Side-chain substitutions in a minibinder against PstB

The target is the phosphate import ATP-binding protein PstB from Neisseria meningitidis.

Target sequence: MSGINIKLNSGDSLLIRGPSGCGKTSLLRVLAGLWPFGSNGKVSRPPHQDILFLPQRPYTAQGSLRDAVCYPDIDKQHPELIEAMNTCRLGYLVDKLDKTDDWQHKLSPGELQRVAFVRALLSKPKIVLLDEATAALDEPAEAALYRALKQKLPDSIIISIGHRSTLNAFHNMRLDVGNVACG

Starting binder sequence: GEEERKKANEKFMKLIDKFMEKHFKELMAKMPFSDAAHFIELYSVFKRAFEKGLEISKEKFFKLWRDMLSPENYEEAKRKFLEHEEEEKNQ

Co-folded model of the target and the binder:
């Protein structure tokens, strides 16, 4: 809480960097700052803004690949589903959309991360939280996904935890938590 | 009909909003990061379903929590919600 006071507007992107473990604590502190709230005790309302979280290993639902990609609340008949899959370089899986399988374990870590980006492109959340969300991808693939995210979601707030210097190009704001005591 | 479903959704969404307002900070303080991030995200997911007029229910709410939270934090959130629901009935 203390030492972090960041205002984020539509279209801003924040990269949180620092020692292992400190980035996650800082992200929680940033999320607390996004409330109409600070720590002064006036309002404790949770955020009701449209938020999507892209973790390092995304969860997928059991069932068809369509079920897994559209989990939890994306329309399984979304008109842009195939386009979003192609943008995230999952086009080779489109013919398997209606196939039932253990997709959580059959998809590679990088394919799971791409699925999470498909979800972001389809749901168009106001806030996207990314926790090492491209760590299983090489740097060109990471760059392609972040460019797609910025291009398709120009008004979204993007908050990333990551250590790769290549991420700097996709964020207009930085928070280096190594210079602030991490609890 | 559709009007009855809309009123039921509104009543349930108000119950959820009050629950989150009352218990958000306490629950978040006990959760590891991944659970906390999902907890915040899932509230947003449910708000989006409500705004789209989709059916919302306690069963769907608990299923999302069960899918995304660790078992112990799922059980704690569920327990707190059920207590909150009972308290609201007695008011």
């Amino acid at each position: 809480m203390s030492g972090i006071n960041i205002k984020l507007n539509s279209g801003d992107s924040l990269l949180i960097r620092g020692p292992s473990g400190c980035g996650k604590t800082s992200l929680l502190r940033v999320l607390a700052g996004l409330w109409p709230f600070g720590s002064n005790g006036k309002v404790s309302r949770p955020p009701h803004q449209d938020i999507l979280f892209l973790p390092q290993r995304p969860y997928t639902a059991q069932g068809s690949l369509r079920d897994a990609v559209c989990y939890p609340d994306i329309d399984k008949q979304h008109p842009e589903l195939i386009e979003a899959m192609n943008t995230c370089r999952l086009g080779y899986l489109v013919d398997k959309l209606d196939k039932t399988d253990d997709w959580q374990h059959k998809l590679s870590p990088g394919e799971l991360q791409r699925v999470a980006f498909v979800r972001a492109l389809l749901s168009k959340p106001k806030i996207v939280l990314l926790d090492e969300a491209t760590a299983a991808l090489d740097e060109p693939a990471e760059a392609a996904l972040y460019r797609a995210l910025k291009q398709k979601l120009p008004d979204s707030i993007i908050i990333s935890i990551g250590h790769r210097s290549t991420l700097n190009a996709f964020h207009n704001m930085r928070l280096d938590v190594g210079n602030v005591a991490c609890g | 009909g559709e009007e009855e479903r809309k009123k039921a959704n509104e009543k349930f969404m108000k119950l959820i909003d009050k629950f989150m307002e009352k218990h958000f900070k306490e629950l978040m303080a006990k959760m590891p990061f991944s659970d906390a991030a999902h907890f915040i995200e899932l509230y947003s997911v449910f708000k989006r379903a409500f705004e789209k007029g989709l059916e919302i229910s306690k069963e769907k709410f608990f299923k999302l929590w069960r899918d995304m939270l660790s078992p112990e934090n799922y059980e704690e959130a569920k327990r707190k919600f059920l207590e909150h629901e009972e308290e609201e009935k007695n008011q």

All structures and binding effects here are computed from modelled interfaces, and none is measured.

1. The thing to know about M68I is that it is predicted to weaken the interaction relative to the starting design, our first reference. In binder helix 3, Met68 rests against target Tyr59 and Tyr71. Isoleucine only grazes Tyr71, and neighboring binder Asp67 loses its hydrogen bond to that ring. A side chain that branches so near the backbone may reach the tyrosines poorly. The reference is unchanged.

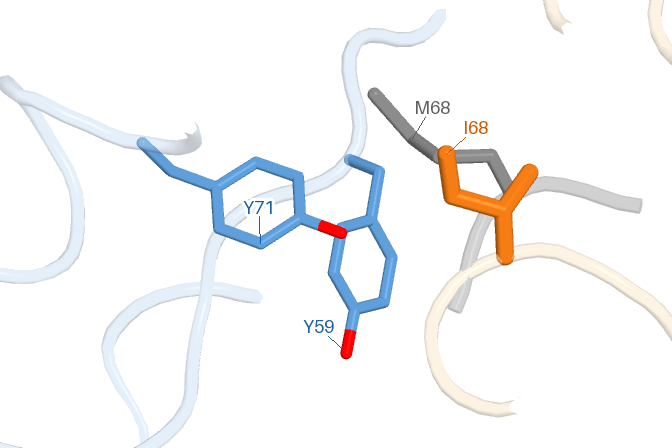
M68I beside target Tyr59 and Tyr71, with the old side chain in gray, the new one in orange and target residues in blue. Here and below, any dashes link polar atoms that lie close in one sampled model; the text follows the consensus of the predictions, so the two can differ.

2. Given M28V, the binder is expected to bind about as well as before. Methionine and valine at this helix 1 position both just brush target Leu28, so there is little packing to lose. Binder Arg48 gives up its hydrogen bond to the backbone of target Ile51 at no evident cost. Met28 stays.

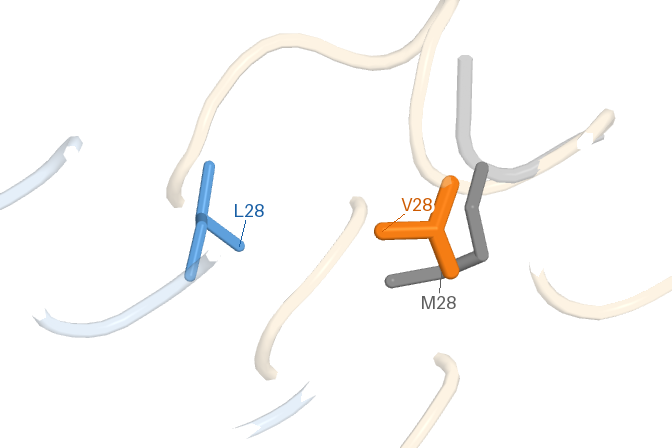
M28V near target Leu28.

3. With E41K, the predicted association deteriorates sharply. Glu41, in binder helix 2, lies against target Leu52 and Phe53 and hydrogen-bonds to the Phe53 backbone. The lysine variant cannot be placed reliably, so its contacts are unknown. A longer, positively charged side chain plausibly fits badly against this target strand, and the variant is dropped.

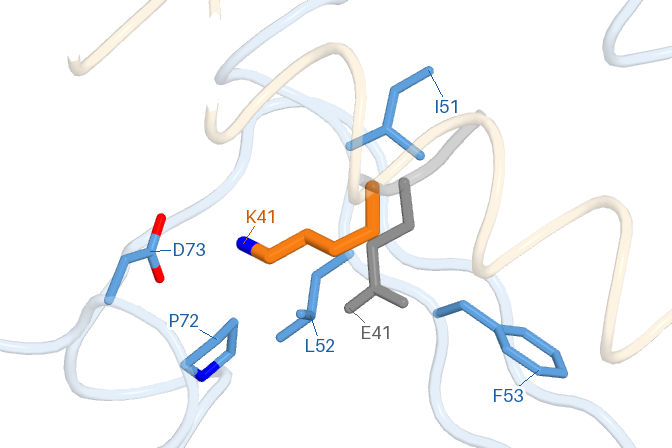
E41K with target Ile51, Leu52, Phe53, Pro72 and Asp73.

4. Our model estimates that A37K greatly diminishes binding. Binder Ala37, one turn earlier on helix 2, sets its methyl group against target Phe53. No dependable arrangement of the complex emerges with lysine, perhaps because the helix lies too close to the ring to admit a long, charged residue. Alanine is retained.

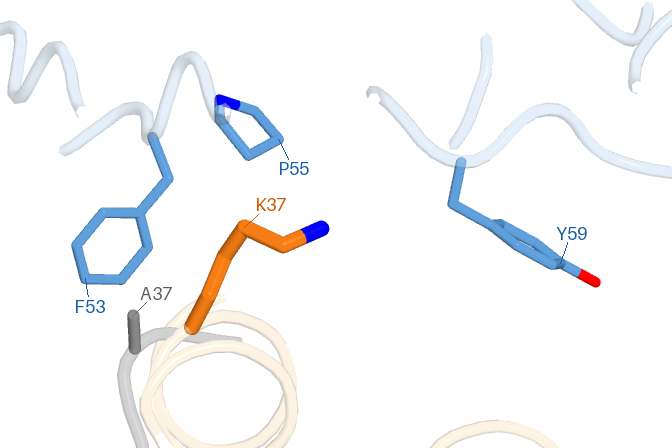
A37K with target Phe53, Pro55 and Tyr59.

5. The model says E41S strengthens the interface. Where binder Glu41 hydrogen-bonds only to the backbone of target Phe53, serine bonds to the backbones of both Ile51 and Phe53. Binder Ile40 also gains packing against target Ile51, while binder Arg48 loses its hydrogen bond there. Taken with the lysine result, this suggests that a short polar group suits the strand better than a long side chain of either charge. This variant becomes the reference.

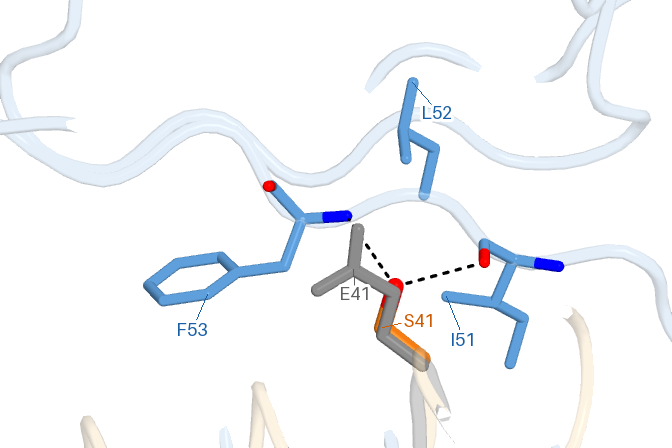
E41S alongside target Ile51, Leu52 and Phe53.

6. At a glance, D17E seems neutral for predicted binding. Asp17 in binder helix 1 hardly reaches target Phe37, and glutamate finds no consistent partner. Extending the same charge by one carbon apparently matters little at this fringe, and the reference keeps Asp17.

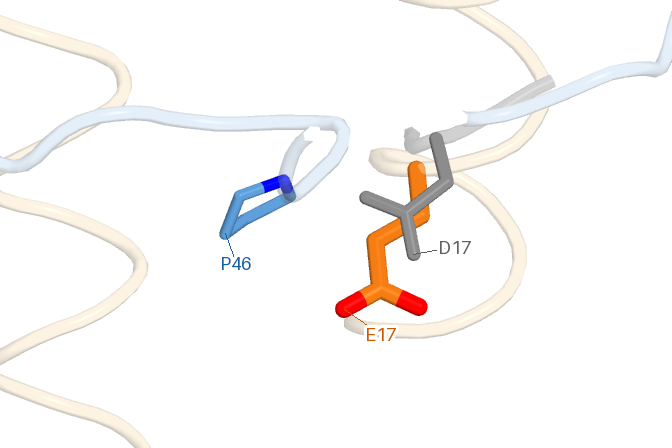
D17E shown with target Pro46.

7. The point about E21V is that it leaves the predicted interaction much as it is. Glu21 in binder helix 1 contacts target Phe37, and valine keeps that contact while adding target Pro46. A nonpolar side chain is a reasonable match for both rings, yet the extra contact brings no clear benefit. The substitution is not carried forward.

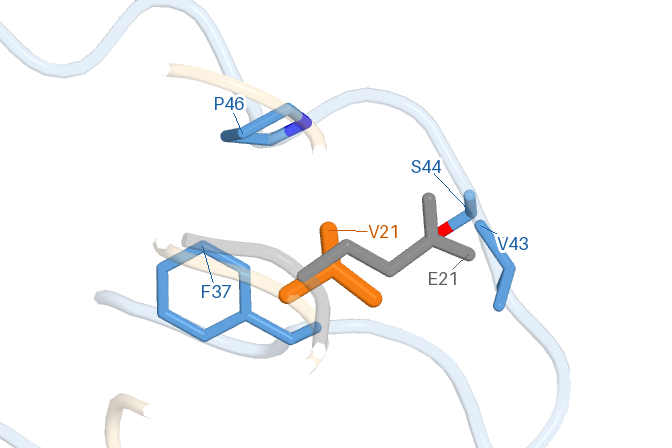
E21V with target Phe37, Val43, Ser44 and Pro46.

8. If the binder is given F24G, it is predicted to bind better. Phe24 in binder helix 1 leans on target Trp35, which glycine scarcely touches. However, binder Lys25 and Met28 now settle against that tryptophan, and binder Asp17 forms a salt bridge with target Arg45. In exchange, binder Tyr43 loses contact with target Trp35, and binder Phe33 with target Lys24 and Leu28. Removing the bulky ring may let helix 1 seat itself differently around the tryptophan. The reference now carries E41S and F24G.

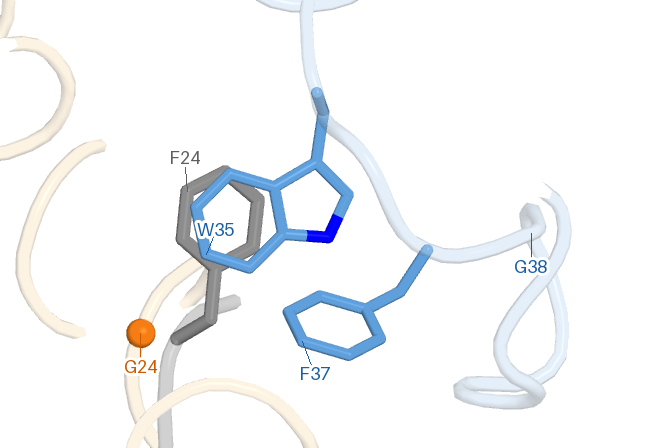
F24G with target Trp35, Phe37 and Gly38.

9. With M68L, the modelled association seems to improve. Like methionine, leucine lies against both target Tyr59 and Tyr71. It branches one carbon farther out than isoleucine, which may let it meet both rings while being less flexible than methionine. Elsewhere, binder Phe33 trades target Phe53 for Leu129, and target Arg45 loses both its salt bridge with binder Asp17 and its like-charge approach to binder Lys47. The cause of the gain is therefore uncertain. M68L joins the reference.

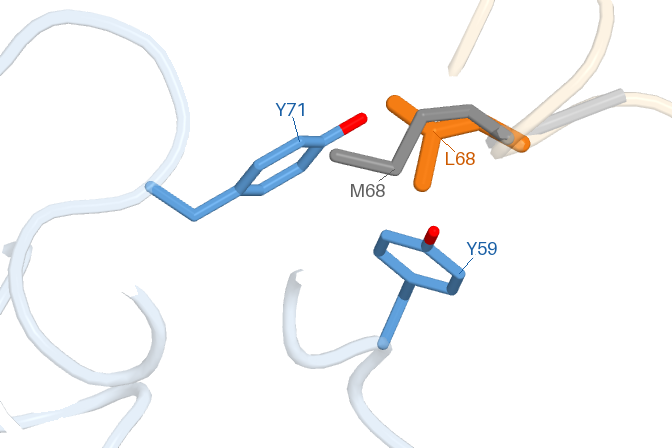
M68L beside target Tyr59 and Tyr71.

10. Our model estimates that P32G makes little difference to binding. Proline in this binder loop skims target Lys24, and glycine skims target Leu28 instead. Neither offers much packing, and the added backbone freedom has no apparent effect. Pro32 remains.

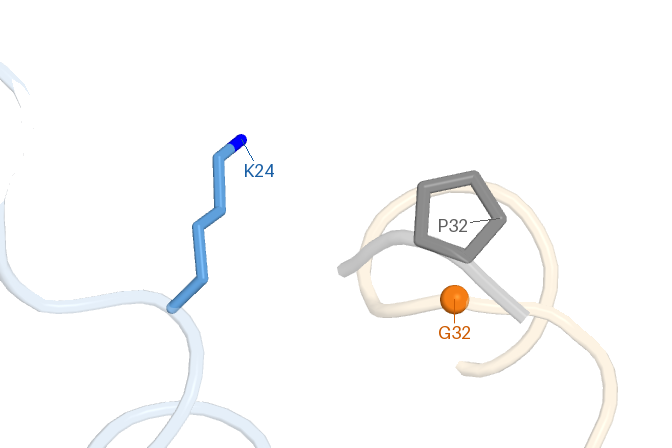
P32G near target Lys24.

11. The model says S44K severely weakens the interface. Ser44 in binder helix 2 nestles against target Asp50 and Ile51 and hydrogen-bonds to the Ile51 backbone. Lysine could in principle pair with the aspartate, but the variant has no trustworthy bound structure. Lack of room probably outweighs any charge attraction, and the reference stands.

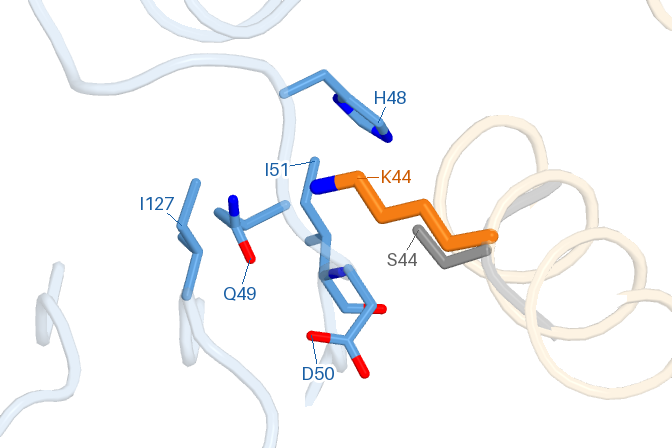
S44K, laid onto the reference's pose, with target His48, Gln49, Asp50, Ile51 and Ile127.

12. In brief, S44E seems to hurt predicted binding badly. Glutamate hydrogen-bonds to the backbones of target Gln49 and Asp50 in place of Ile51, and brings its negative charge close to that of Asp50. Binder Ser41 also loses its bond to target Phe53. Other contacts shift, but even a restored salt bridge between binder Asp17 and target Arg45 does not compensate. Since both charges fare poorly here, size is the likely shared problem. Ser44 is kept.

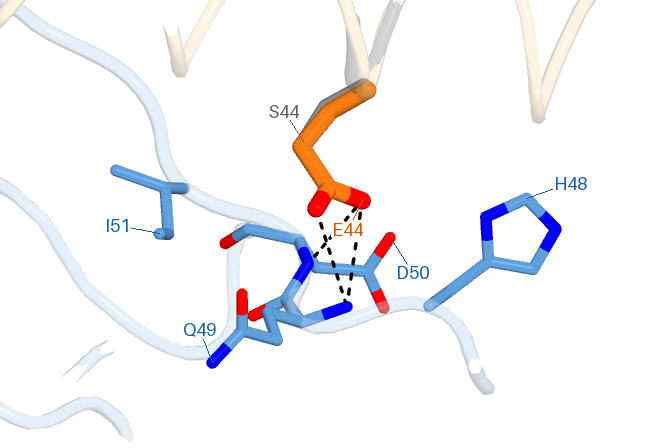
S44E with target His48, Gln49, Asp50 and Ile51.

13. The thing to note about K25G is that it leaves the computed interaction about the same. Lys25 in binder helix 1 lies along target Trp35, and glycine gives up most of that contact. Binder Tyr43 picks up the tryptophan and binder Phe33 gains target Lys24 and Phe53, while binder Met20 and Glu21 leave target Phe37 and binder Ile40 leaves target Leu34. These shifts may roughly cancel. The reference retains Lys25.

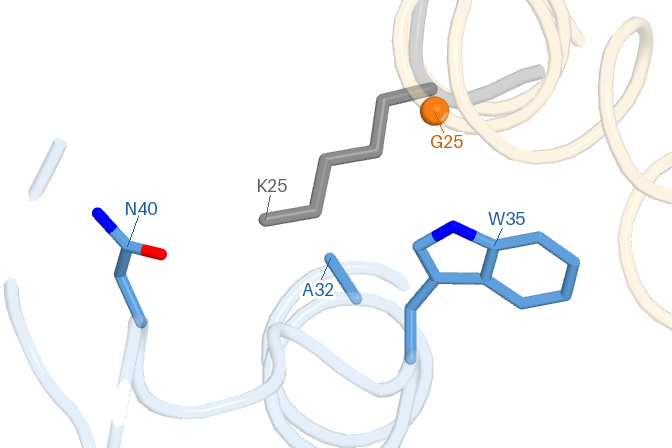
K25G with target Ala32, Trp35 and Asn40.

14. Given I40M, the binder is expected to bind much as the reference does. Ile40 in binder helix 2 sits among target Leu34, Trp35 and Ile51. Methionine keeps these partners and also reaches target Leu31. This hydrophobic patch appears to accept either shape, and isoleucine stays.

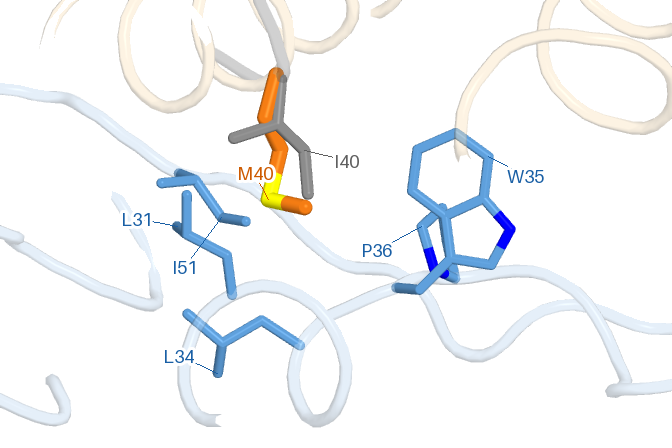
I40M among target Leu31, Leu34, Trp35, Pro36 and Ile51.

15. With F33Y, the predicted association seems to deteriorate. Phe33 in binder helix 2 contacts target Leu27, Leu31, Leu129, Asp131 and Ile161. Tyrosine adds a hydrogen bond to Asp131 but exchanges target Leu31 and Leu129 for Lys24 and Leu28, and binder Met28 also loses target Leu31. The new bond may not repay the altered packing and the cost of placing a hydroxyl in largely nonpolar surroundings. The variant is set aside.

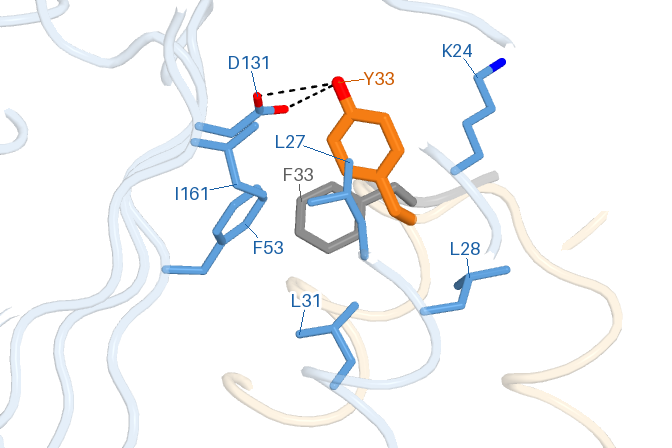
F33Y with target Lys24, Leu27, Leu28, Leu31, Phe53, Asp131 and Ile161.

The best design overall is variant 9, which combines E41S, F24G and M68L. It is predicted to bind far better than the start, and its interface is modelled with confidence.

Final binder sequence: GEEERKKANEKFMKLIDKFMEKHGKELMAKMPFSDAAHFISLYSVFKRAFEKGLEISKEKFFKLWRDLLSPENYEEAKRKFLEHEEEEKNQ

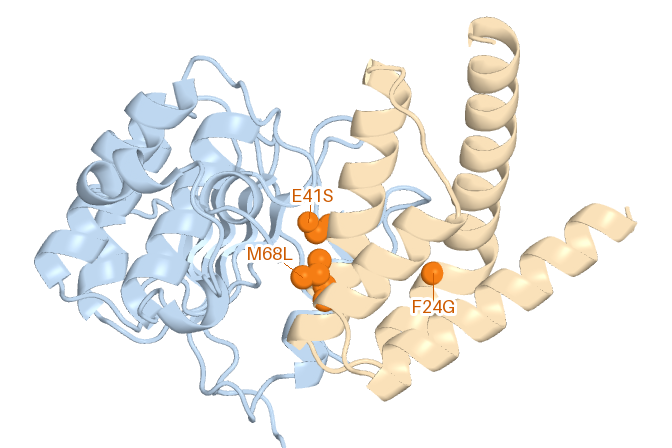
The whole final complex, with the target in pale blue, the binder in pale orange and the side chains that differ from the start as orange spheres.

The predictions favor an interface built on binder helix 2, with small residues facing the target strand from Ile51 to Phe53. Binder Ser41 and Ser44 hydrogen-bond to its backbone, and Ala37 fits against target Phe53. Binder position 33 prefers phenylalanine to tyrosine, while position 40 accepts either isoleucine or methionine. Binder Arg48 forms salt bridges with target Asp50 and Asp73, although no variant tests its importance.

On the flanks, the predictions favor leucine at binder position 68, against target Tyr59 and Tyr71, and glycine over phenylalanine at binder position 24, beside target Trp35. The substitutions tried at binder positions 17, 21, 25, 28 and 32 matter little. The binder residues to avoid, on this computed evidence, are isoleucine at 68, tyrosine at 33 and, above all, long charged side chains at 37, 41 and 44.